# Reading an antibody interface with a histidine kinase

The target is a histidine kinase from Actinomycetes, possibly just one domain of it.

Target sequence: MPVRLDVEVTARPSAGVEAVAYFVVSESLTNIAKHARATCAEVSVRTVGGLLSIRVVDDGVGGAGEKHGSGLRGLRQRVAAVDGVLTLDSPVGRGTSIEVELPCE

Starting antibody Fv, with heavy (H:) and light (L:) chains each numbered sequentially: VH: EVQLVQSGAEVKKPGESLKISCKGSGYKKKIDYIGWVRQMPGKGLEWMGIIGIRNSETRYSPSFQGQVTISADKSISTAYLQWSSLKASDTAMYYCARYDTLQSEEKKEIWGQGTMVTVSS VL: DIQMTQSPSTLSASVGDRVTITCRASQSIFSYLAWYQQRPGKAPKLLIYKASSLASGVPSRFSGSGSGTEFTLTISSLQPDDFATYYCQHGFTILDPRTFGQGTKVEIK

The predicted pose of the binder on its target:
């Protein structure tokens, strides 16, 4: 399954924000590999205007939530620890989108 | 209540410089974002780029990179679009828009009224 | 480089008609597509984000569907204020490079 990468980081975030970003991407890709049965996925990481924005999206089976043992609770906790926001959109049959914004200024 | 007010229409000659403005009120949170969109006469919408007002960090569309300068003055909540040397092909309506972040409670975009720029001999 | 192609370019319709506009992306954009309305002489207005979610204050007669490369905007019963030009756009968040389709003009029949 192909994974497209779209990475454009213009300013290096703090070590704490970097660690959370790496964790978000790593855990999200693991979830896709184990659960999604997707034909395509994309990881986007960009900085603009004092935010580090992350998206991991797939066209798989969807239906992800915290009750599925996916590590989403751990993701939310780590994102919250750096004052970030995490949004999950995973309707059944319509893939999964995880979006994260981390303050990085 | 958030509003974006753009500077007035401009009539210029090729080779002249120009700086147009987009002033906002009611910005909330420590992070605010303004995007710029061009619409040539009778044509569709073209995204030009975005700026974070607070720290002036920008991102440009590849088609506009190096063609214009997007900047901001956070002390007066204003974003700018600037040309060092106008061309006739810069004749267009220019809109600014406030973009939502994931922290936004209301899913809508606020747009300025537009600034018409006419560049002719 | 993702290209967005709309069809039709122009559509004639009457008040009360069901109107459908399509947008095709040159490669998968998943559900990251927005629809905008622009009335003559006015700034664009966001209608739909993430393919199918209504923006704040948008009437329920507007709906969006699709994912991947094919997307549809539907107006279930056209109203007088709906005669406008409609644009699809790849992107919605500050992350996305924003690419508009060429537009679809909905005219009175």
């Amino acid at each position: 399954m192909p994974v497209r990468l779209d990475v454009e980081v213009t300013a290096r975030p703090s070590a704490g924000v970097e660690a959370v970003a790496y964790f978000v991407v790593s855990e999200s890709l693991t979830n896709i590999a184990k659960h999604a049965r997707a034909t395509c996925a994309e990881v986007s990481v960009r900085t603009v205007g004092g935010l580090l924005s992350i998206r991991v999206v797939d066209d798989g089976v969807g239906g992800a939530g915290e009750k599925h043992g996916s590590g989403l609770r751990g993701l939310r906790q780590r994102v919250a620890a750096v004052d970030g926001v995490l949004t999950l959109d995973s309707p059944v049959g319509r893939g999964t989108s995880i979006e994260v914004e981390l303050p990085c200024e | 209540e958030v509003q974006l007010v753009q500077s007035g229409a401009e009539v210029k000659k090729p080779g002249e410089s120009l700086k147009i403005s987009c002033k906002g009120s009611g910005y909330k949170k420590k992070i605010d974002y303004i995007g710029w969109v061009r619409q040539m006469p009778g044509k569709g919408l073209e995204w030009m780029g975005i700026i974070g007002i607070r720290n002036s960090e920008t991102r440009y569309s590849p088609s506009f990179q190096g063609q214009v300068t997007i900047s901001a003055d956070k002390s007066i909540s204003t974003a700018y679009l600037q040309w060092s040397s106008l061309k006739a092909s810069d004749t267009a309506m220019y809109y600014c828009a406030r973009y939502d972040t994931l922290q936004s409670e209301e899913k809508k975009e606020i747009w300025g009224q537009g600034t018409m720029v006419t560049v002719s001999s | 480089d993702i290209q967005m192609t709309q069809s039709p370019s122009t559509l004639s319709a009457s008040v009360g008609d069901r109107v459908t506009i399509t947008c095709r992306a040159s490669q998968s954009i998943f559900s990251y597509l927005a629809w905008y309305q622009q009335r003559p002489g006015k700034a664009p207005k966001l209608l739909i984000y993430k393919a199918s979610s209504l923006a704040s204050g948008v009437p329920s007669r507007f709906s969006g569907s699709g994912s991947g490369t094919e997307f549809t905007l539907t107006i279930s019963s056209l109203q007088p204020d709906d005669f406008a030009t409609y644009y699809c756009q790849h992107g919605f968040t500050i992350l996305d490079p924003r690419t508009f389709g060429q537009g679809t003009k909905v005219e009175i029949k």

The structures and all effects on binding are a model's presumably sensible guesses, and nothing here has been measured.

## Heavy-chain loops and their light-chain neighbours

Q: What does H:Arg59Gln/H:Thr101Asn/L:Phe30Trp do to the starting design, our first template?

A: Predicted affinity falls sharply. In the template, H:Arg59 in CDR-H2 forms a salt bridge with Glu8 (unprefixed residues are the target's), and H:Thr101 in CDR-H3 grazes Leu51 and Glu101. L:Phe30 in CDR-L1 covers Cys40 to Glu42 and Val57 to Asp59. The variant has no reliable placement, so the lost charge, the bulkier ring or the new amide could each be responsible. The template stays.

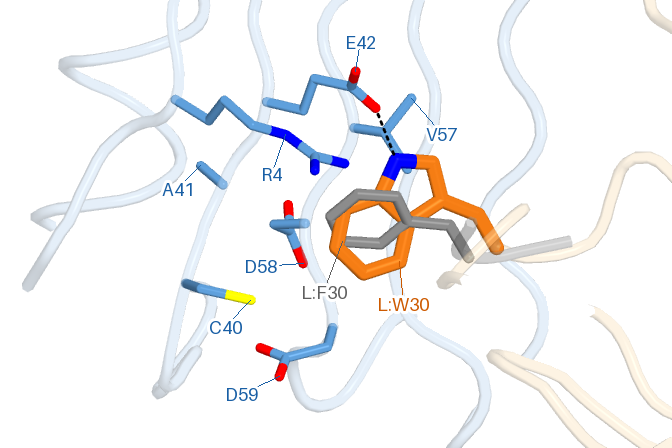
L:Phe30Trp near Cys40 to Glu42 and Val57 to Asp59, with the old side chain gray, the new one orange and target residues blue. Dashes in these pictures mark polar contacts in a single prediction; a bond that most other predictions lack is treated as absent in the text.

Q: How does H:Thr101Asp fare alone?

A: It is expected to be a far weaker binder and is dropped. Again the model cannot settle on a complex. Threonine made only glancing contact, but an acid here may be repelled by Glu101 or be costly to bury beside Leu51.

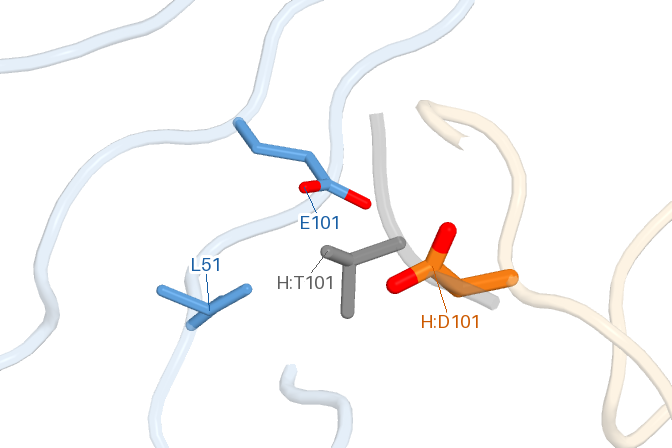
H:Thr101Asp near Leu51 and Glu101.

Q: What comes of H:Tyr33Phe/H:Glu57Asp?

A: The variant outperforms in silico and becomes the template. In CDR-H1, H:Phe33 still lies against Val48, Gly49 and Leu51, without tyrosine's hydrogen bonds to their backbone. In CDR-H2, the shorter H:Asp57 keeps a bond to the Gly49 backbone but lets go of Thr10 and Val48. These losses do not explain the gain, and neither swap can be credited alone.

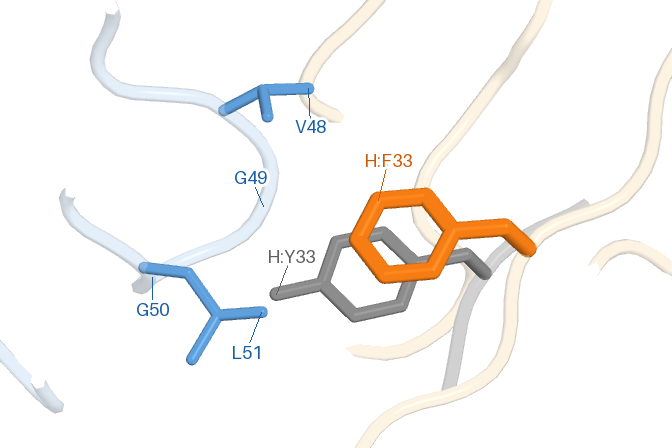
H:Tyr33Phe beside Val48, Gly49, Gly50 and Leu51.

## The light chain on the target's strands

Q: Where does L:Tyr32Gly/L:Leu95Val lead?

A: The modelled interaction gets weaker, and the template stands. L:Tyr32 in CDR-L1 rested on Arg55, Val57 and Glu99, hydrogen bonding to the charged pair, while glycine holds no lasting contact. In CDR-L3, L:Val95 touches Val48 but gives up leucine's reach to Ser44 and Arg55. Both swaps shrink side chains, probably leaving the strands less well covered.

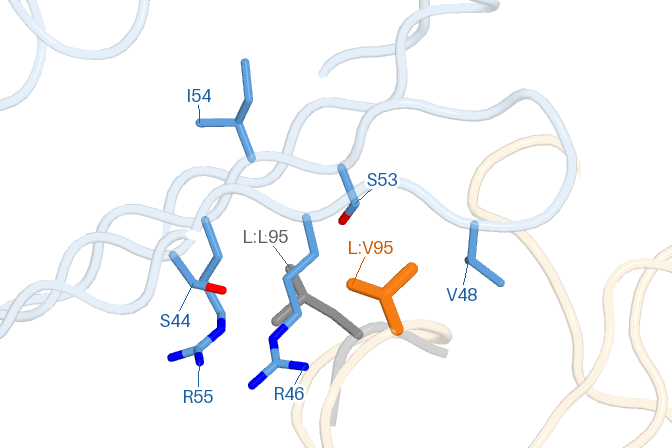
L:Leu95Val among Ser44, Arg46, Val48, Ser53 and Arg55.

Q: And L:Pro97Arg, further along CDR-L3?

A: Predicted affinity rises, making this the new template. Proline had no stable contact, whereas arginine forms a salt bridge with Glu8. A long, positive side chain reaching an exposed acid is the likely reason. L:Leu95 also gains a backbone hydrogen bond to Arg46.

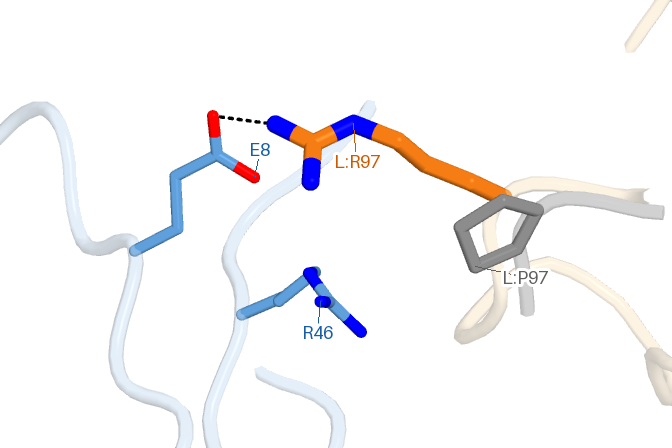
L:Pro97Arg near Glu8 and Arg46.

## Around the Val48 to Leu51 turn and the adjoining strands

Q: What follows from H:Asp57Glu/H:Thr101Gly?

A: This variant underperforms in silico and is set aside. H:Glu57 regains Thr10 and Val48, while H:Gly101 loses threonine's light touch on Leu51. Elsewhere, L:Lys50 and L:Phe92 part from Glu99. Glycine may loosen CDR-H3, or aspartate may fit better at H:57; the pair cannot tell us which.

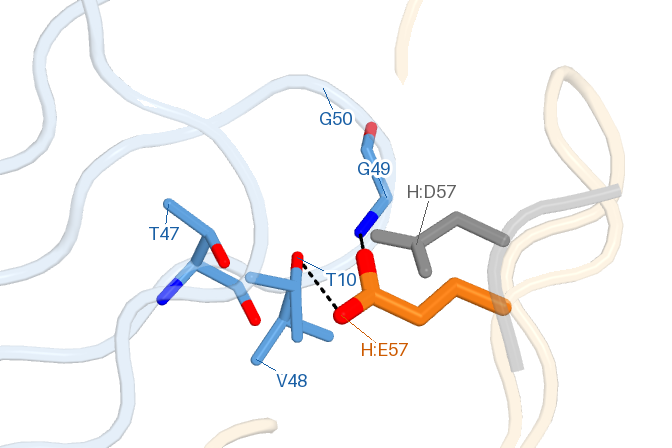
H:Asp57Glu near Thr10 and Thr47 to Gly50.

Q: How does CDR-L3 respond to L:Thr93Ser/L:Leu95Ile?

A: Predicted affinity holds level, so the template is unchanged. L:Ser93 brushes Arg55 and Glu99 where threonine brushed Glu101. L:Ile95 keeps leucine's contacts with Ser44, Arg46, Ser53 and Arg55 and adds Ile54, while L:Ile94 slips off Leu51.

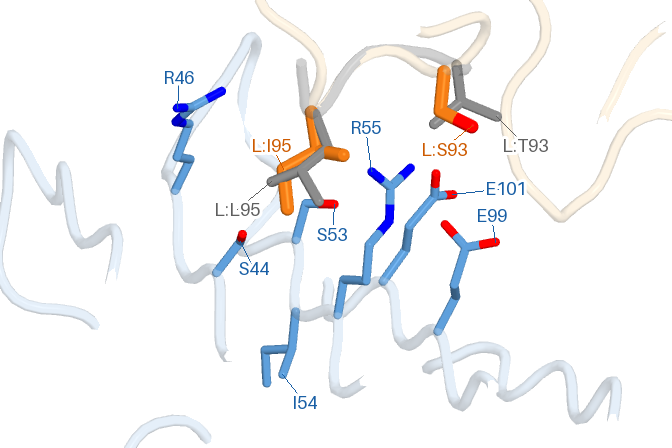
L:Leu95Ile/L:Thr93Ser near Ser44, Arg46, Ile54, Arg55, Glu99 and Glu101.

Q: What about L:Leu95Ile by itself?

A: It performs much like the template in silico and is not adopted. Isoleucine again adds Ile54 and preserves the backbone bond to Arg46. These equally sized hydrophobic side chains seem to fill the site about equally well.

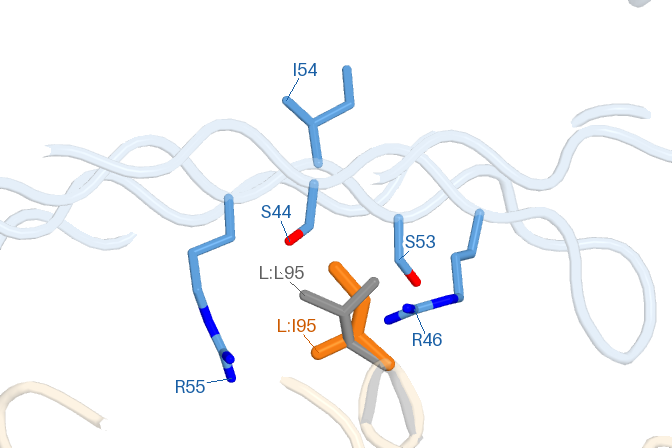
L:Leu95Ile among Ser44, Arg46, Ser53, Ile54 and Arg55.

Q: What is the effect of H:Phe33Tyr/L:Ile29Val?

A: The modelled interaction is about as strong as before, and the template remains. H:Tyr33 restores hydrogen bonds to the Val48 and Gly49 backbone, while L:Val29 in CDR-L1 loses a faint contact with Arg4. Unless the swaps offset each other, the ring at H:33 matters more than its hydroxyl.

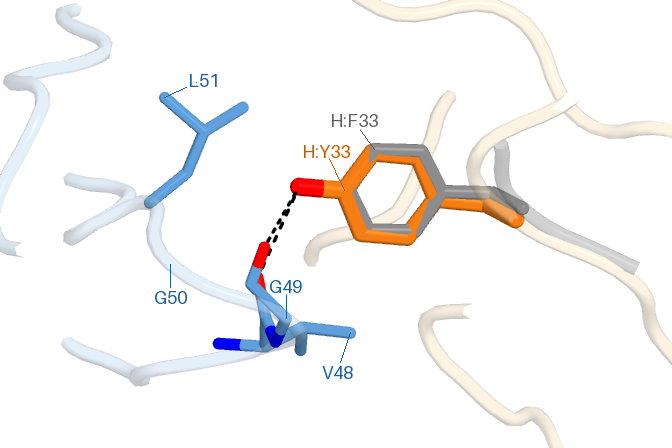
H:Phe33Tyr beside Val48, Gly49, Gly50 and Leu51.

## The surface around Val57 and Glu99

Q: What happens with L:Tyr32Phe?

A: It is expected to be a weaker binder and is not kept. The ring still meets Arg55, Val57 and Glu99, but the hydrogen bonds to Arg55 and Ser97 vanish. Since only a hydroxyl was removed, that group appears valuable in these polar surroundings.

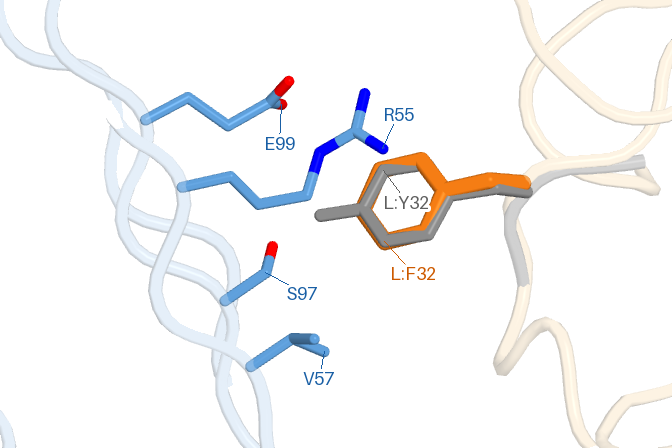
L:Tyr32Phe near Arg55, Val57, Ser97 and Glu99.

Q: How does H:Leu102Asp in CDR-H3 turn out?

A: Predicted affinity falls, leaving the template in place. Leucine nestled against Val85 and Glu99 to Glu101, with a backbone hydrogen bond to Glu101. Aspartate maintains none of this, probably because a negative charge is unwelcome between the target's glutamates.

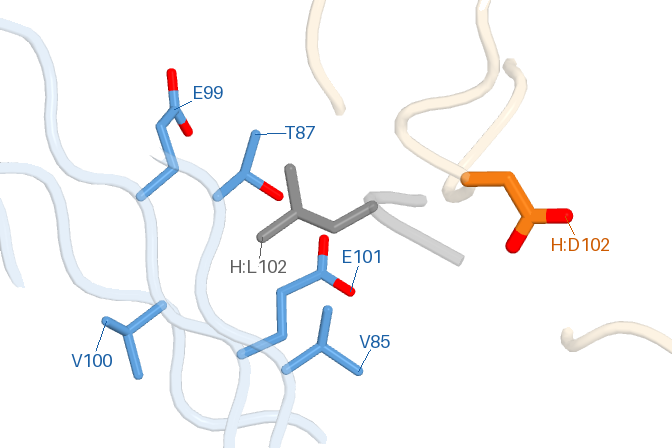
H:Leu102Asp near Val85, Thr87 and Glu99 to Glu101.

Q: What does H:Asn55Val/L:Phe30Ile bring?

A: The modelled interaction gets much weaker, and the variant is discarded. H:Val55 in CDR-H2 touches Gly49 just as asparagine did. L:Ile30, however, keeps only Val57 from the broad patch beneath phenylalanine, and L:Ser28 loses its backbone bond to Arg4. Losing the flat ring is the likelier cause, though it is not isolated.

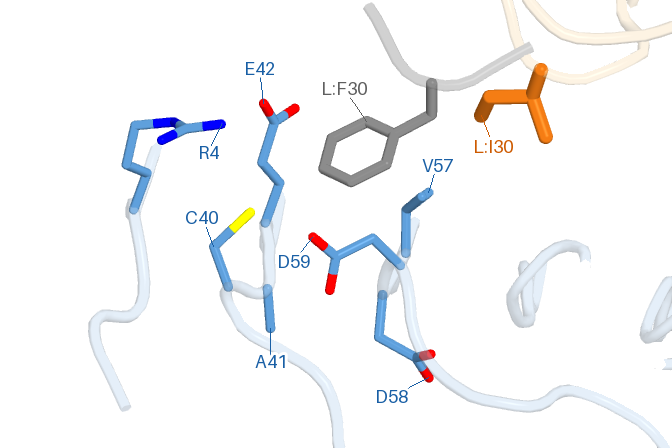
L:Phe30Ile near Arg4, Cys40 to Glu42 and Val57 to Asp59.

## CDR-H1 and the third loops

Q: How does H:Ile31Tyr/L:Thr93Ser/L:Leu95Ile compare?

A: It is expected to bind about as well as the template, which stays. In CDR-H1, H:Tyr31 reaches Gly50 and Leu51, where isoleucine had no persistent contact. L:Ser93 hydrogen bonds to Arg55, L:Ile95 adds Ile54, and L:Arg97 gains a salt bridge with Asp6, while L:Phe92 leaves Glu99. A busier interface need not bring a higher predicted affinity.

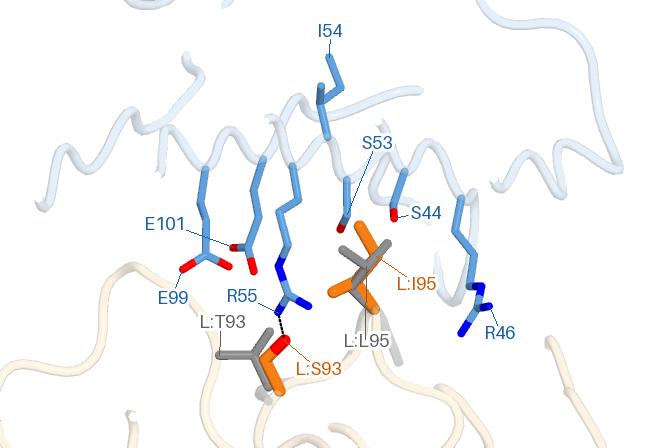
L:Leu95Ile/L:Thr93Ser near Ser44, Arg46, Ile54, Arg55, Glu99 and Glu101.

Q: What does H:Asp100Pro do within CDR-H3?

A: Predicted affinity hardly moves, and the swap is left behind. Neither residue engages the target consistently. H:Thr101 settles against Leu51 and H:Gln103 bonds to the Asp83 backbone, but light-chain contacts with Glu99 and Leu51 are lost. The gains and losses may cancel.

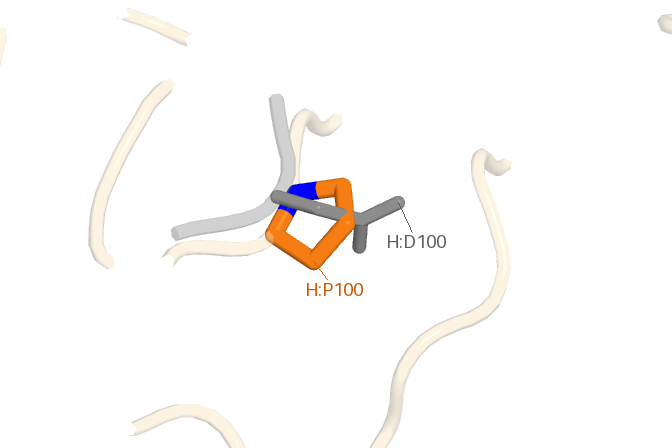
H:Asp100Pro, with no target residue close enough to be drawn.

Q: And the combination H:Ile31Tyr/H:Tyr99Ile/L:Leu95Ile?

A: It is expected to be a stronger binder and takes over as the template. H:Tyr31 again meets Gly50 and Leu51, and L:Ile95 reaches Ile54. H:Arg59 gains a hydrogen bond to Thr10, and L:Ile94 a backbone bond to Arg46. Neither residue at H:99 has lasting target contact. Because the other two swaps left predicted affinity level alongside L:Thr93Ser, H:Ile99 may help indirectly by reshaping CDR-H3, but it is never tested alone.

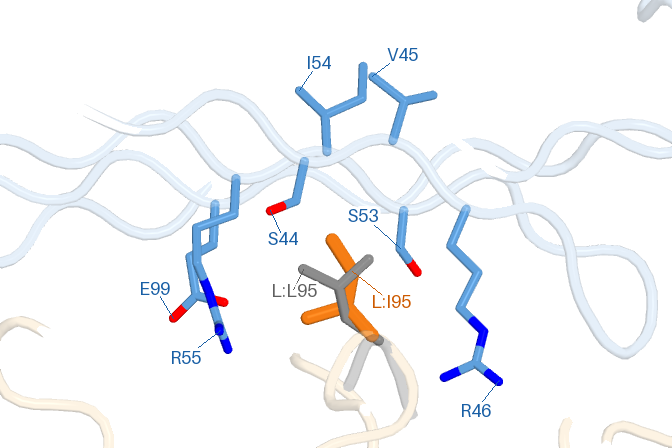
L:Leu95Ile near Ser44 to Arg46 and Ser53 to Arg55.

## CDR-H2 and the charged rim

Q: What results from H:Asn55Leu/H:Arg59Ile/H:Leu102Thr?

A: The variant roughly matches the template in silico and does not replace it. H:Leu55 stays against Gly49. H:Ile59 lies along Glu8, Arg46 and Val48, losing arginine's salt bridge and hydrogen bonds but also its like-charge encounter with Arg46. H:Thr102 gives up Val85 and Val100, yet keeps the backbone bond to Glu101 and adds another through its hydroxyl. Such trades may balance out.

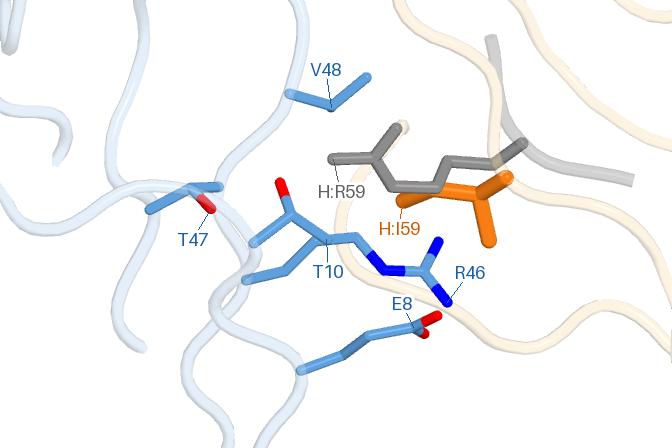
H:Arg59Ile near Glu8, Thr10 and Arg46 to Val48.

Q: Where does H:Tyr31Leu/H:Asp57Tyr/L:Phe30Leu land?

A: Predicted affinity falls steeply, so the template holds. H:Leu31 keeps Leu51 but loses Gly50, H:Tyr57 lacks aspartate's bond to the Gly49 backbone, and H:Arg54 loses its salt bridge with Glu105. L:Leu30 retains only Val57, as isoleucine did. That echo points to the phenyl ring, although the other swaps may share the blame.

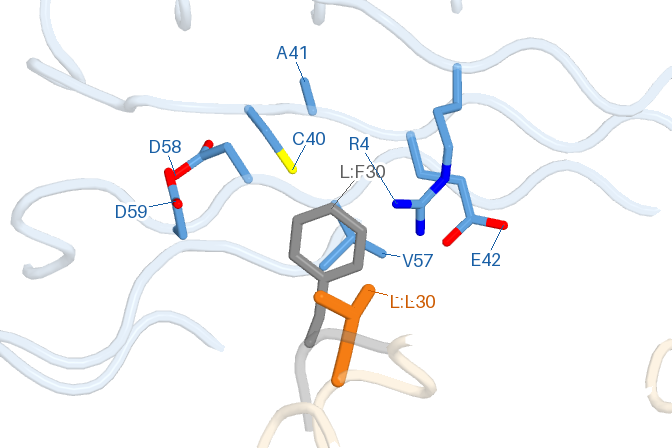
L:Phe30Leu near Arg4, Cys40 to Glu42 and Val57 to Asp59.

Q: What is the outcome of H:Gly52Val/L:Asp96Asn/L:Arg97Leu?

A: It underperforms badly in silico and is rejected. L:Asn96 offers Arg55 a hydrogen bond in place of a salt bridge and loses the backbone bond to Arg46. L:Leu97 abandons the salt bridges with Asp6 and Glu8. H:Val52 presses on Gly49, which glycine only skimmed, and neighbouring CDR-H2 contacts drop away. Lost charge pairing and crowding are both plausible causes.

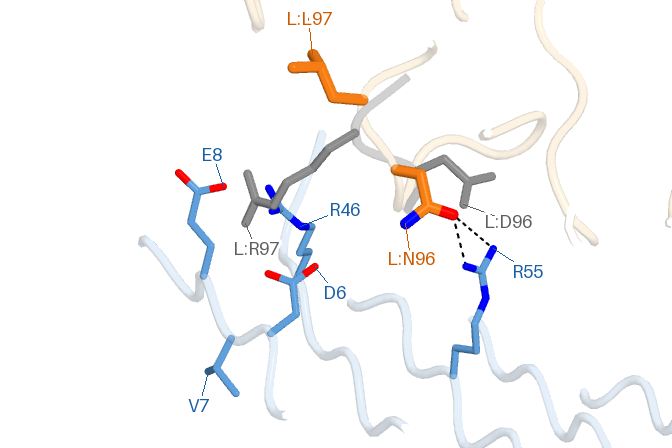
L:Arg97Leu/L:Asp96Asn near Asp6, Glu8, Arg46 and Arg55.

## What this target wants

The best design carries H:Ile31Tyr/H:Tyr33Phe/H:Glu57Asp/H:Tyr99Ile/L:Leu95Ile/L:Pro97Arg. Its interface is confidently modelled, and it is expected to be a much stronger binder than the start.

Final sequence: VH: EVQLVQSGAEVKKPGESLKISCKGSGYKKKYDFIGWVRQMPGKGLEWMGIIGIRNSDTRYSPSFQGQVTISADKSISTAYLQWSSLKASDTAMYYCARIDTLQSEEKKEIWGQGTMVTVSS VL: DIQMTQSPSTLSASVGDRVTITCRASQSIFSYLAWYQQRPGKAPKLLIYKASSLASGVPSRFSGSGSGTEFTLTISSLQPDDFATYYCQHGFTIIDRRTFGQGTKVEIK

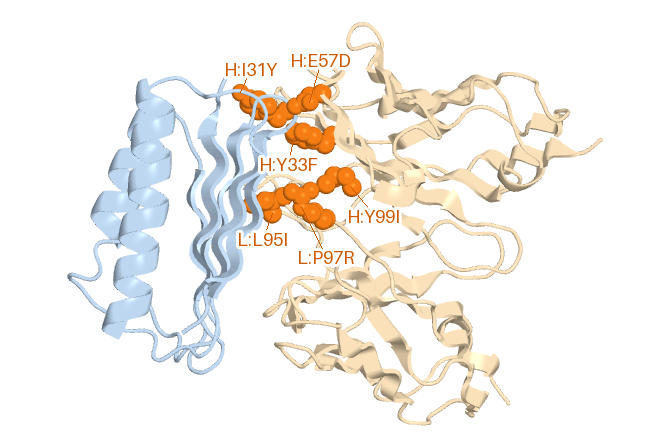
The whole final complex, with the target pale blue, the binder pale orange and side chains that differ from the start as orange spheres.

On the light chain, the predictions favor arginine at L:97 facing Asp6 and Glu8, and tyrosine with its hydroxyl at L:32 beside Arg55, Ser97 and Glu99. Leucine or isoleucine suits L:95 on the strands around Ser53. With less direct evidence, they favor phenylalanine at L:30 over the Cys40 to Glu42 and Val57 to Asp59 patch, and aspartate at L:96 opposite Arg55.

On the heavy chain, they favor an aromatic ring at H:33 against the Val48 to Leu51 turn, and an uncharged residue at H:102 that keeps the backbone bond to Glu101. H:Tyr31, H:Asp57 and H:Ile99 are supported only in combination. H:Arg59 engages Glu8 and Thr10 but appears replaceable in at least one setting.

The predictions argue most clearly against aspartate at H:101 or H:102, near the target's glutamates, and against removing the L:32 hydroxyl. Replacing L:Phe30 or neutralizing the CDR-L3 charges also looks risky, though those swaps always came with others.